# Side-chain variation in a minibinder against a Rhizobium DUF7674 protein

The starting design is a 73-residue, three-helix minibinder that rests against a largely helical surface of its target, a DUF7674 domain-containing protein from Rhizobium. All structures and changes in binding described here come from computation, not experiment.

Target sequence: MDTKAITAELAQHVPATSTLENAIDDIGPADLEDMHTFYSDMGWLIAERFSTLEDKQRVFELIELGMRNGDRRLKDAVSTGLIEAMISRTGAQPARWRQISAELGPLSAAYVRQ

Starting design: MTIHDFYKSLPKSRLEEAFAHHQEVAEAFKGKVERLKAAGKSKKILFDTRRFQRTHNQYNDSFEIIAGLIAAL

The two are predicted to dock like this:
């Protein structure tokens, strides 16, 4: 899956998708800040809504696909944007972080451990 | 684990990469604002600035933490 496909499917699983889809249309290939902000917002929302998030397995598969993808921009957006936002959202709640981190694929988990 | 604890656990090279990325994001936002000004899109500047400030306030704390950790090495 390419960047656009991963982003679109993630946006379907995170309820703020219509607003984020408009931001995707504004991003353009060279607009690094829009990509970062979009993924940071998704990470924050995923962590905030984790207990009621439908299809957690698919969401975390998409996060892992983003980490595995060859596009440097997507890897940065997923790691420094999405994953770090999840850490920030749940950092004061160790039990919640343990539950969220248990869903991380191997590349995502390695990012957090390193 | 807090975001501060996360950054404290990183080796210097990872801290330097994170610092550089935060700088790239901030510079990219400044460029976006200039393009939006030239296009006369003042409402979009307001919405995008509020969105960036929410995200950037989180990253401003990270930026200061990372800079402090690098300086202490």
């Amino acid at each position: 899956m390419d960047t656009k496909a991963i982003t679109a499917e993630l946006a379907q699983h995170v309820p703020a998708t219509s607003t984020l889809e408009n931001a995707i249309d504004d991003i353009g290939p060279a607009d690094l800040e829009d990509m970062h902000t979009f993924y940071s917002d998704m990470g924050w929302l995923i962590a905030e809504r984790f207990s009621t998030l439908e299809d957690k397995q698919r969401v975390f598969e998409l996060i892992e696909l983003g980490m595995r993808n060859g596009d440097r921009r997507l890897k940065d957006a997923v790691s420094t944007g999405l994953i770090e936002a999840m850490i920030s959202r749940t950092g004061a709640q160790p039990a919640r972080w343990r539950q969220i981190s248990a869903e991380l694929g191997p590349l995502s988990a390695a990012y957090v451990r390193q | 684990m807090t975001i501060h604890d996360f950054y404290k656990s990183l080796p210097k090279s990872r801290l330097e990469e994170a610092f550089a990325h935060h700088q790239e994001v901030a510079e990219a936002f400044k460029g976006k604002v200039e393009r939006l000004k030239a296009a006369g899109k003042s409402k979009k500047i307001l919405f995008d600035t509020r969105r960036f400030q929410r995200t950037h306030n989180q990253y401003n704390d990270s930026f200061e933490i990372i800079a402090g950790l690098i300086a202490a090495l």

The binder's first helix lays Ile3, Phe6 and Tyr7 around target Glu84. Its second helix runs from Arg14, beside target Tyr111 and Gln114, past target Thr80 and His36, to Lys32, which pairs with target Glu33 and Asp34. From the third helix, Arg51 and Arg54 form salt bridges with target Asp34 and Asp41 respectively, and Tyr59 hydrogen-bonds to target His36. Each round is compared with the working design, the best variant up to that point.

## 1. F6E

The swap F6E sharply reduces predicted binding. Binder Phe6 lies against target Glu84, Ile87, Tyr111 and Val112, whereas the glutamate variant cannot be placed reliably on the target. A carboxylate probably suits this site poorly, since it would sit among nonpolar groups and beside another acid. Phe6 is retained.

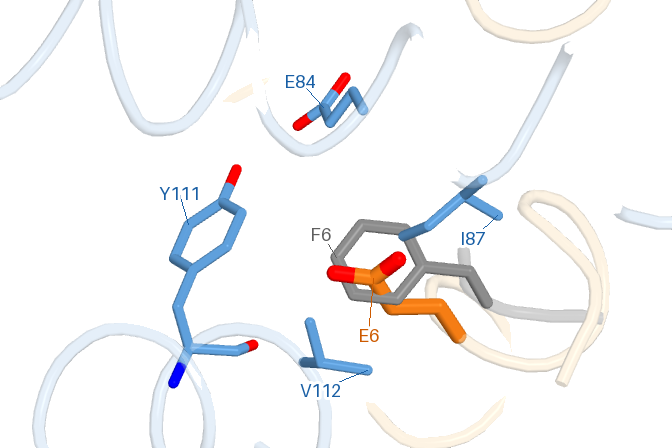
F6E overlaid on the earlier pose, with the old side chain in gray, the new one in orange, and target Glu84, Ile87, Tyr111 and Val112 in blue. The close-ups each come from a single predicted structure, whose polar contacts are dashed; the description keeps to bonds found in a majority of the models.

## 2. Y7N

With Y7N, predicted affinity falls steeply. Binder Tyr7 both rests against target Glu84 and hydrogen-bonds to it, and no dependable binding mode emerges for the variant. Asparagine can also donate a hydrogen bond, but it is probably too short to reach the same partner. The swap is dropped.

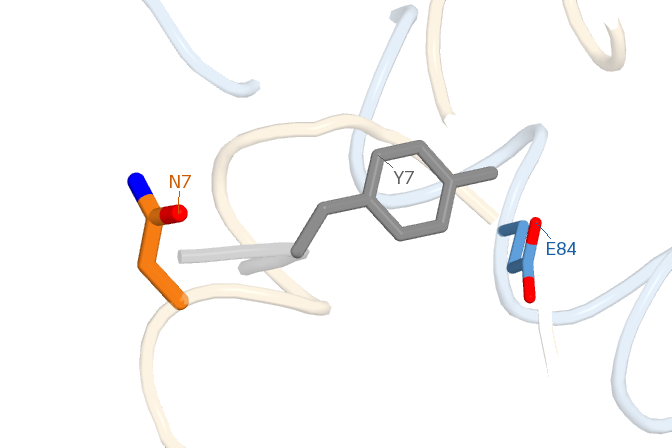
Y7N superimposed on the earlier pose, beside target Glu84.

## 3. F6I

F6I gives a much poorer predicted binder. The contacts of binder Phe6 around target Ile87 and Tyr111 give way to an uncertain complex. Isoleucine is nonpolar too, but shorter and branched near the backbone, so hydrophobicity alone appears insufficient here. The starting sequence remains the working design.

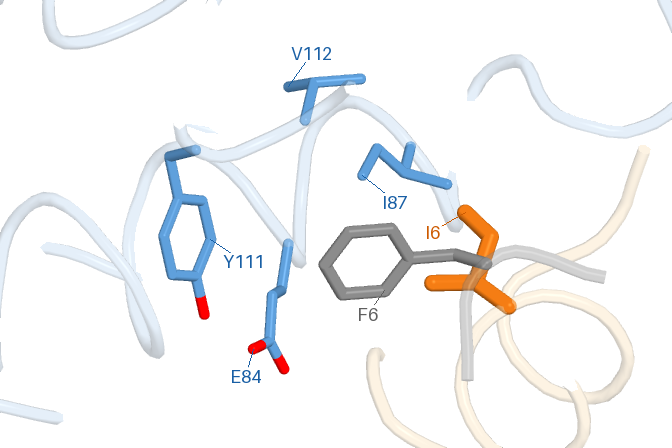
F6I on the earlier pose, among target Glu84, Ile87, Tyr111 and Val112.

## 4. R14Q

R14Q is strongly disfavored by the calculation. Binder Arg14 lies along target Tyr111 and Gln114 and hydrogen-bonds to their backbone, while the glutamine variant has no well-defined placement. The loss of arginine's reach or positive charge may be responsible, though this round cannot separate the two. Arg14 stays.

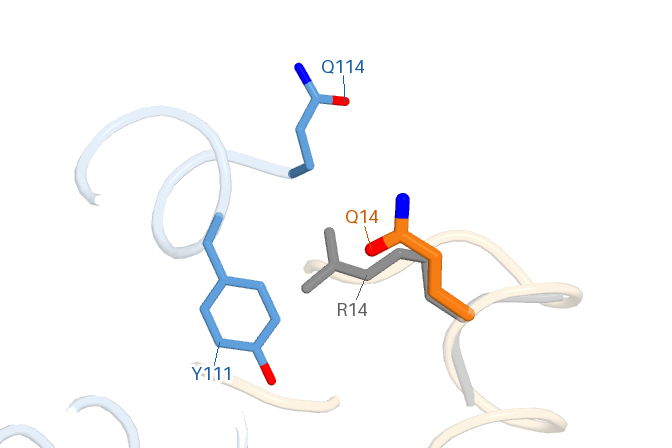
R14Q overlaid on the earlier pose, with target Tyr111 and Gln114.

## 5. F19L and S62T

When F19L and S62T are made together, predicted binding is greatly improved. Binder residue 19 has no persistent contact with the target before or after. Binder Ser62 has none either, and its replacement only grazes target Glu84.

The binder as a whole shifts, however. Its Leu10 now meets target Gln114, its His22 meets target Thr80, and its Lys32 forms a salt bridge with target Asp31. Meanwhile, binder Arg14 gives up its backbone hydrogen bonds and its contact with target Tyr111. The swaps may act indirectly, by changing how the helices settle together, and neither can be credited alone. Both enter the working design.

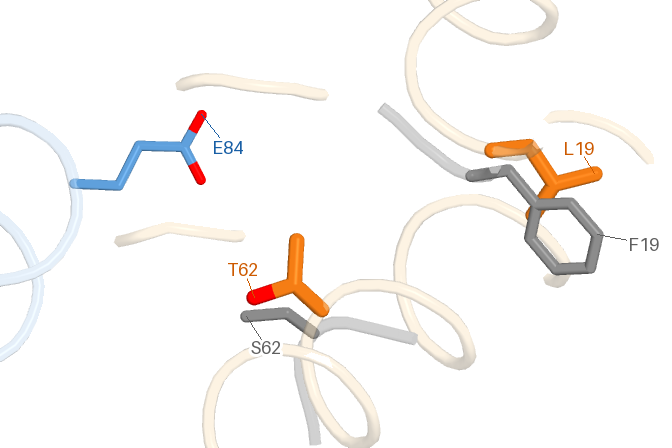
S62T and F19L, shown with target Glu84.

## 6. R35H

R35H is predicted to be helpful. Binder Arg35 only brushes target Glu33, and histidine makes no lasting contact at all. On the third helix, binder Arg51 gains packing against target Thr37, as does binder Arg54 against target Asp41. The benefit seems indirect, since the contacts at position 35 do not explain it. His35 is carried forward.

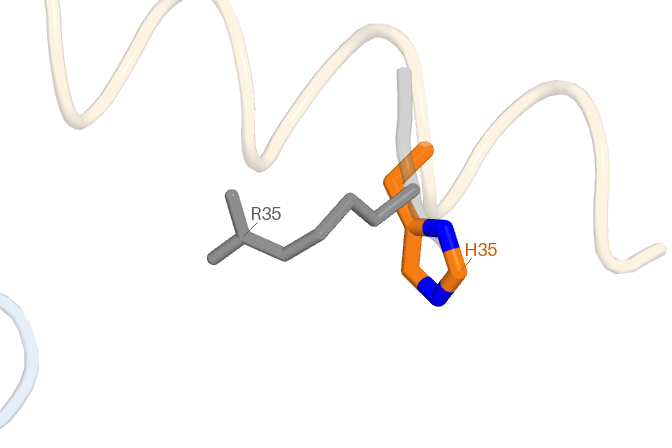
R35H with the old binder laid onto the new pose, and no target residue near enough to draw.

## 7. F6L

After the swap F6L, predicted affinity falls by a wide margin. In the working design, binder Phe6 sits against target Glu84, Tyr111 and Val112, but with leucine the model finds no trustworthy arrangement. Like isoleucine, leucine seems unable to reproduce the packing of the flat ring, and it offers no polar interaction in exchange. The swap is set aside.

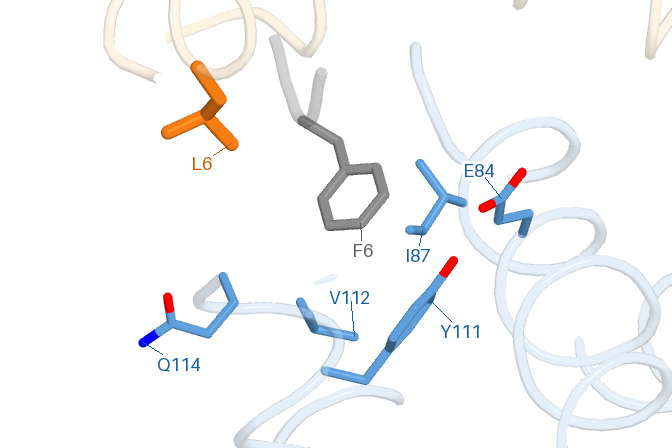
F6L on the earlier pose, surrounded by target Glu84, Ile87, Tyr111, Val112 and Gln114.

## 8. R54Y

R54Y makes a poorer predicted binder. Binder Arg54 lies against target Asp41 and Trp44 and forms a salt bridge with the aspartate, whereas tyrosine keeps only a glancing contact with the tryptophan. Binder Gln58 also loses its hydrogen bonds to target Ser40 and the backbone of target Thr80 and Gly81, although binder Phe6 gains contact with target Ile87. Removing the charge pair plausibly loosens this stretch of the third helix. The working design keeps Arg54.

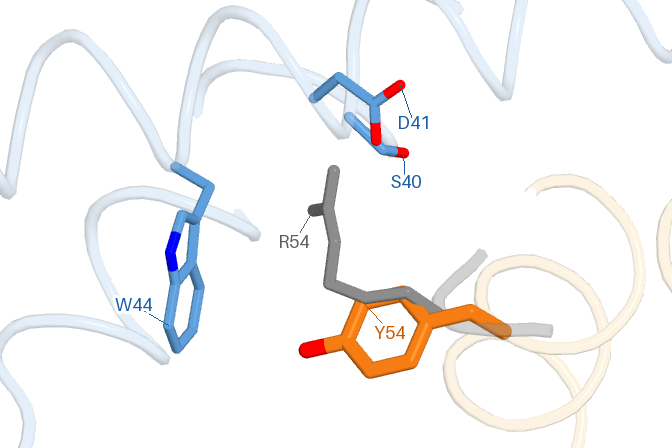
R54Y beside target Ser40, Asp41 and Trp44.

## 9. R14A

R14A is predicted to be very harmful. By this stage binder Arg14 makes only a marginal contact with target Gln114, yet the alanine variant cannot be positioned with any certainty. The visible contacts do not account for so large an effect. Taken with R14Q, the result suggests that arginine contributes through its charge or by supporting the binder's own structure, and it is retained.

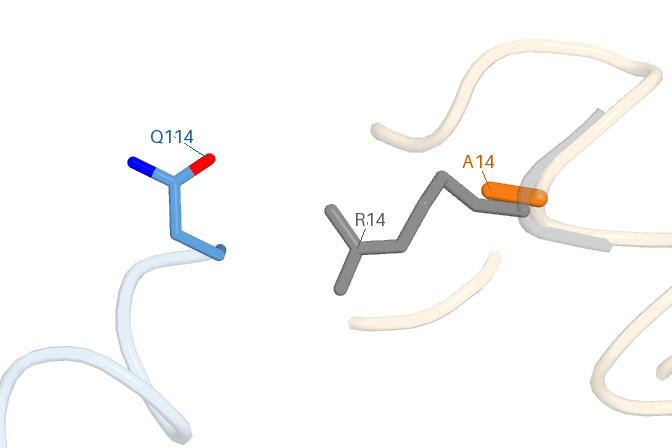
R14A superimposed on the earlier pose, near target Gln114.

## 10. F29L

With F29L, predicted binding is reduced. Binder Phe29 touches target Glu33, His36 and Thr37, and leucine keeps the glutamate and threonine but not the histidine. The binder also moves. Its Arg51 and Phe52 leave target Thr37, and its Arg51 loses a salt bridge with target Asp41. Binder Phe6, Arg14 and His21 gain interactions with target Ile87, Tyr111 and His36 respectively, but these apparently do not offset the disturbance to the third helix. Leucine is not adopted.

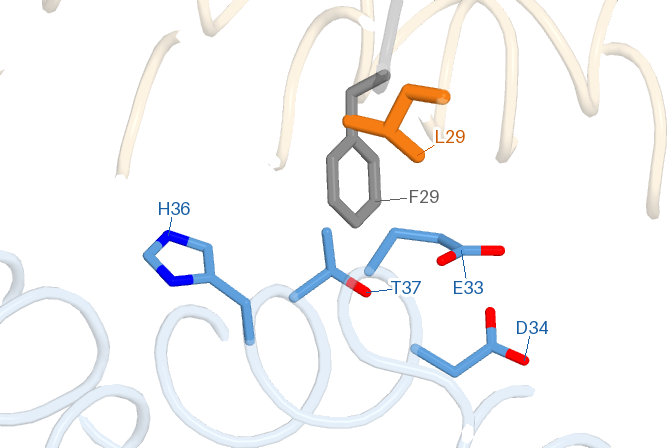
F29L facing target Glu33, Asp34, His36 and Thr37.

## 11. Y7V

Y7V is heavily disfavored by the calculation. Binder Tyr7 still leans on and hydrogen-bonds to target Glu84 in the working design, while the variant's placement is unresolved. A short polar residue and a short nonpolar one have now both fared badly, suggesting that the site depends on tyrosine's combination of reach, ring and hydroxyl. Tyr7 remains.

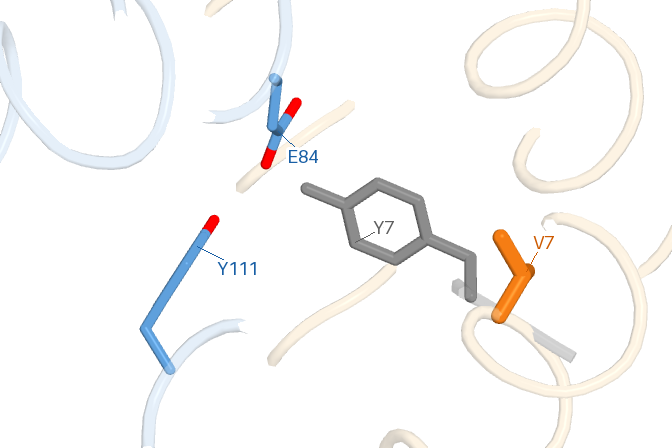
Y7V overlaid on the earlier pose, with target Glu84 and Tyr111.

## 12. F29T

With F29T, predicted affinity rises. Of the ring's contacts with target Glu33, His36 and Thr37, threonine keeps only the first. Elsewhere, binder Phe6 gains contact with target Ile87, and binder Lys32 loses its salt bridge with target Asp34. A small polar residue may suit this acidic edge better than phenylalanine or leucine, although the contacts alone do not explain the gain. Thr29 joins the working design.

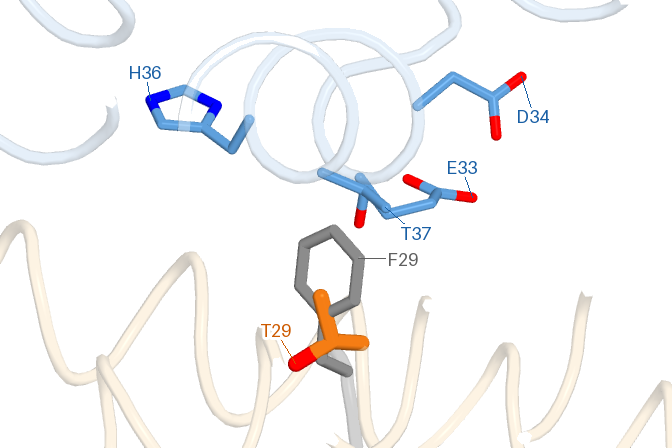
F29T facing target Glu33, Asp34, His36 and Thr37.

## 13. D48E and R51K

The paired swaps D48E and R51K leave predicted binding essentially unchanged. Binder Asp48 has no stable partner on the target, but the longer glutamate reaches target Thr19 and hydrogen-bonds to it. Binder Arg51 lies against target Thr19 and Thr37 and pairs with target Asp41, whereas lysine only skims these residues and target Leu20. Binder Lys32 also regains its salt bridge with target Asp34. The gains and losses may cancel, and neither swap is kept.

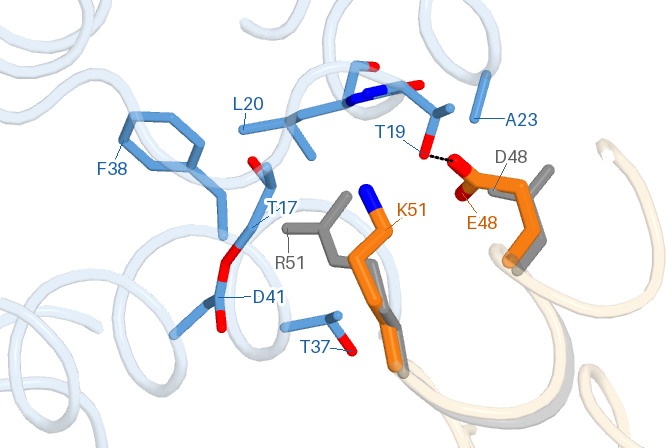
R51K and D48E, with nearby target residues including Thr19, Leu20, Thr37 and Asp41.

## 14. H22Y and Y59Q

Combining H22Y with Y59Q yields a far poorer predicted binder. At binder position 22, tyrosine preserves histidine's contact with target Thr80 and hydrogen bond to target Glu84, and adds a bond to the Thr80 backbone. Binder Tyr59 nestles against target His36, Thr80 and Gly81, hydrogen-bonding to the backbone of the latter two and to the threonine side chain. Glutamine touches and bonds to target His36 alone.

Binder Thr29 and Lys32 also part from target Glu33, and binder Arg51 from target Thr37, while binder Thr2 gains contact with target Gly91. Loss of the Tyr59 network is a plausible cause, but the swaps are not tested separately. Both are discarded.

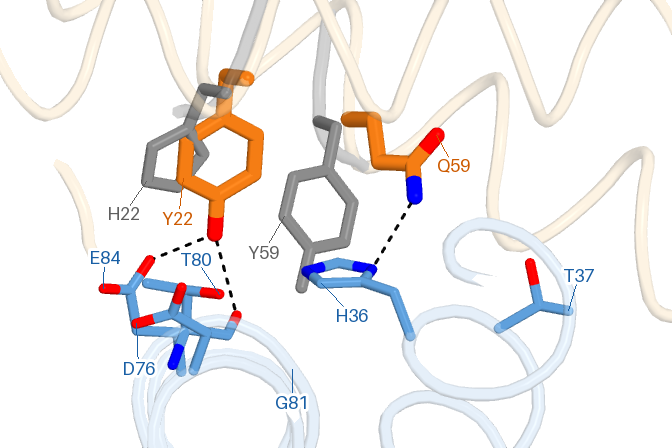
Y59Q and H22Y among target His36, Thr37, Asp76, Thr80, Gly81 and Glu84.

## 15. T2N and H4L

T2N and H4L together are predicted to be harmless, with no clear benefit. Binder residue 2 lightly touches target Ile87 and Gly91 in either form, and binder residue 4 has no sustained contact before or after. Both positions appear peripheral, and the working design stays as it is.

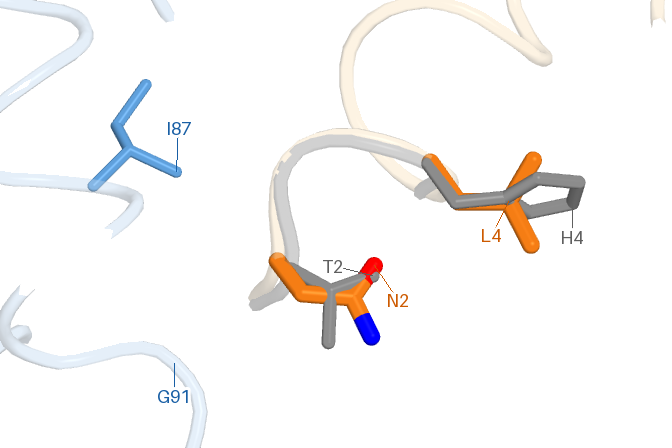
T2N and H4L, shown with target Ile87 and Gly91.

## 16. F6K and V25N

With F6K and V25N, predicted affinity holds about level. At binder position 6, lysine gives up the ring's contacts with target Glu84, Ile87 and Val112, but stays against target Tyr111 and hydrogen-bonds to its backbone. Binder Asn25 keeps valine's contact with target His36, adds a hydrogen bond to it and reaches target Leu32. Binder Met1, Tyr7 and Arg51 gain interactions with target Val112, Tyr111 and Asp41 respectively, while binder Ile3 leaves target Ser88.

The ring at position 6 is therefore replaceable in at least one setting. Lysine may substitute a polar attachment for it, or Asn25 may compensate for a loss. Neither swap is carried forward.

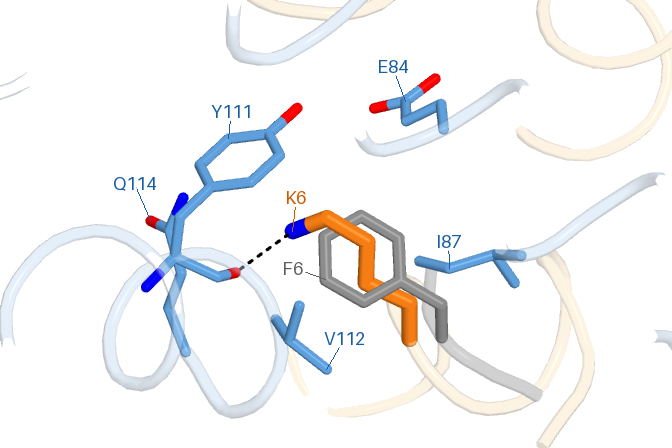
F6K among target Glu84, Ile87, Tyr111, Val112 and Gln114.

## The final design and what the target favors

The best variant is the working design from round 12. It carries F19L, F29T, R35H and S62T, and is a far better predicted binder than the start, with a confidently modelled interface.

Final design: MTIHDFYKSLPKSRLEEALAHHQEVAEATKGKVEHLKAAGKSKKILFDTRRFQRTHNQYNDTFEIIAGLIAAL

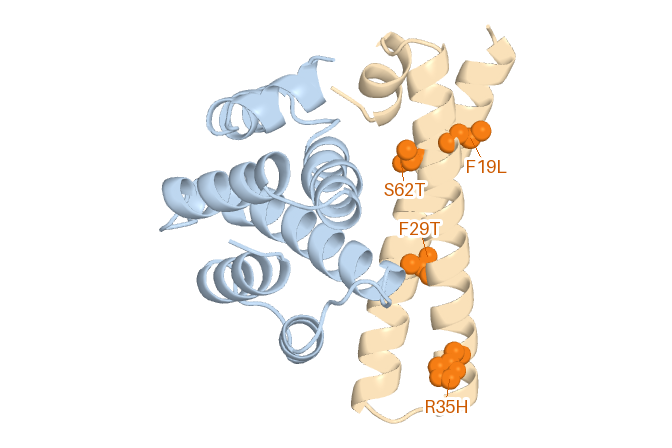
The whole final complex, with the target in pale blue, the binder in pale orange and the side chains that differ from the start as orange spheres.

On the binder's first helix, the predictions favor a tyrosine at position 7 that reaches target Glu84, with Ile3 and Phe6 covering the patch around target Ile87. At the center of the modelled interface, binder His21, His22, Gln58 and Tyr59 supply hydrogen bonds to a site formed by target His36, Ser40, Thr80, Gly81 and Glu84. Near target Asp41, the calculation prefers arginine to tyrosine at binder position 54, although binder Arg51 holds the salt bridge in the final model. Beside target Glu33, it prefers a small polar threonine at binder position 29.

Binder residues with little direct contact matter as well: the predictions favor Arg14, His35, and Leu19 together with Thr62. They argue against acidic or branched aliphatic residues at binder position 6, short side chains at 7, glutamine or alanine at 14, leucine at 29, and the combination of Tyr22 with Gln59.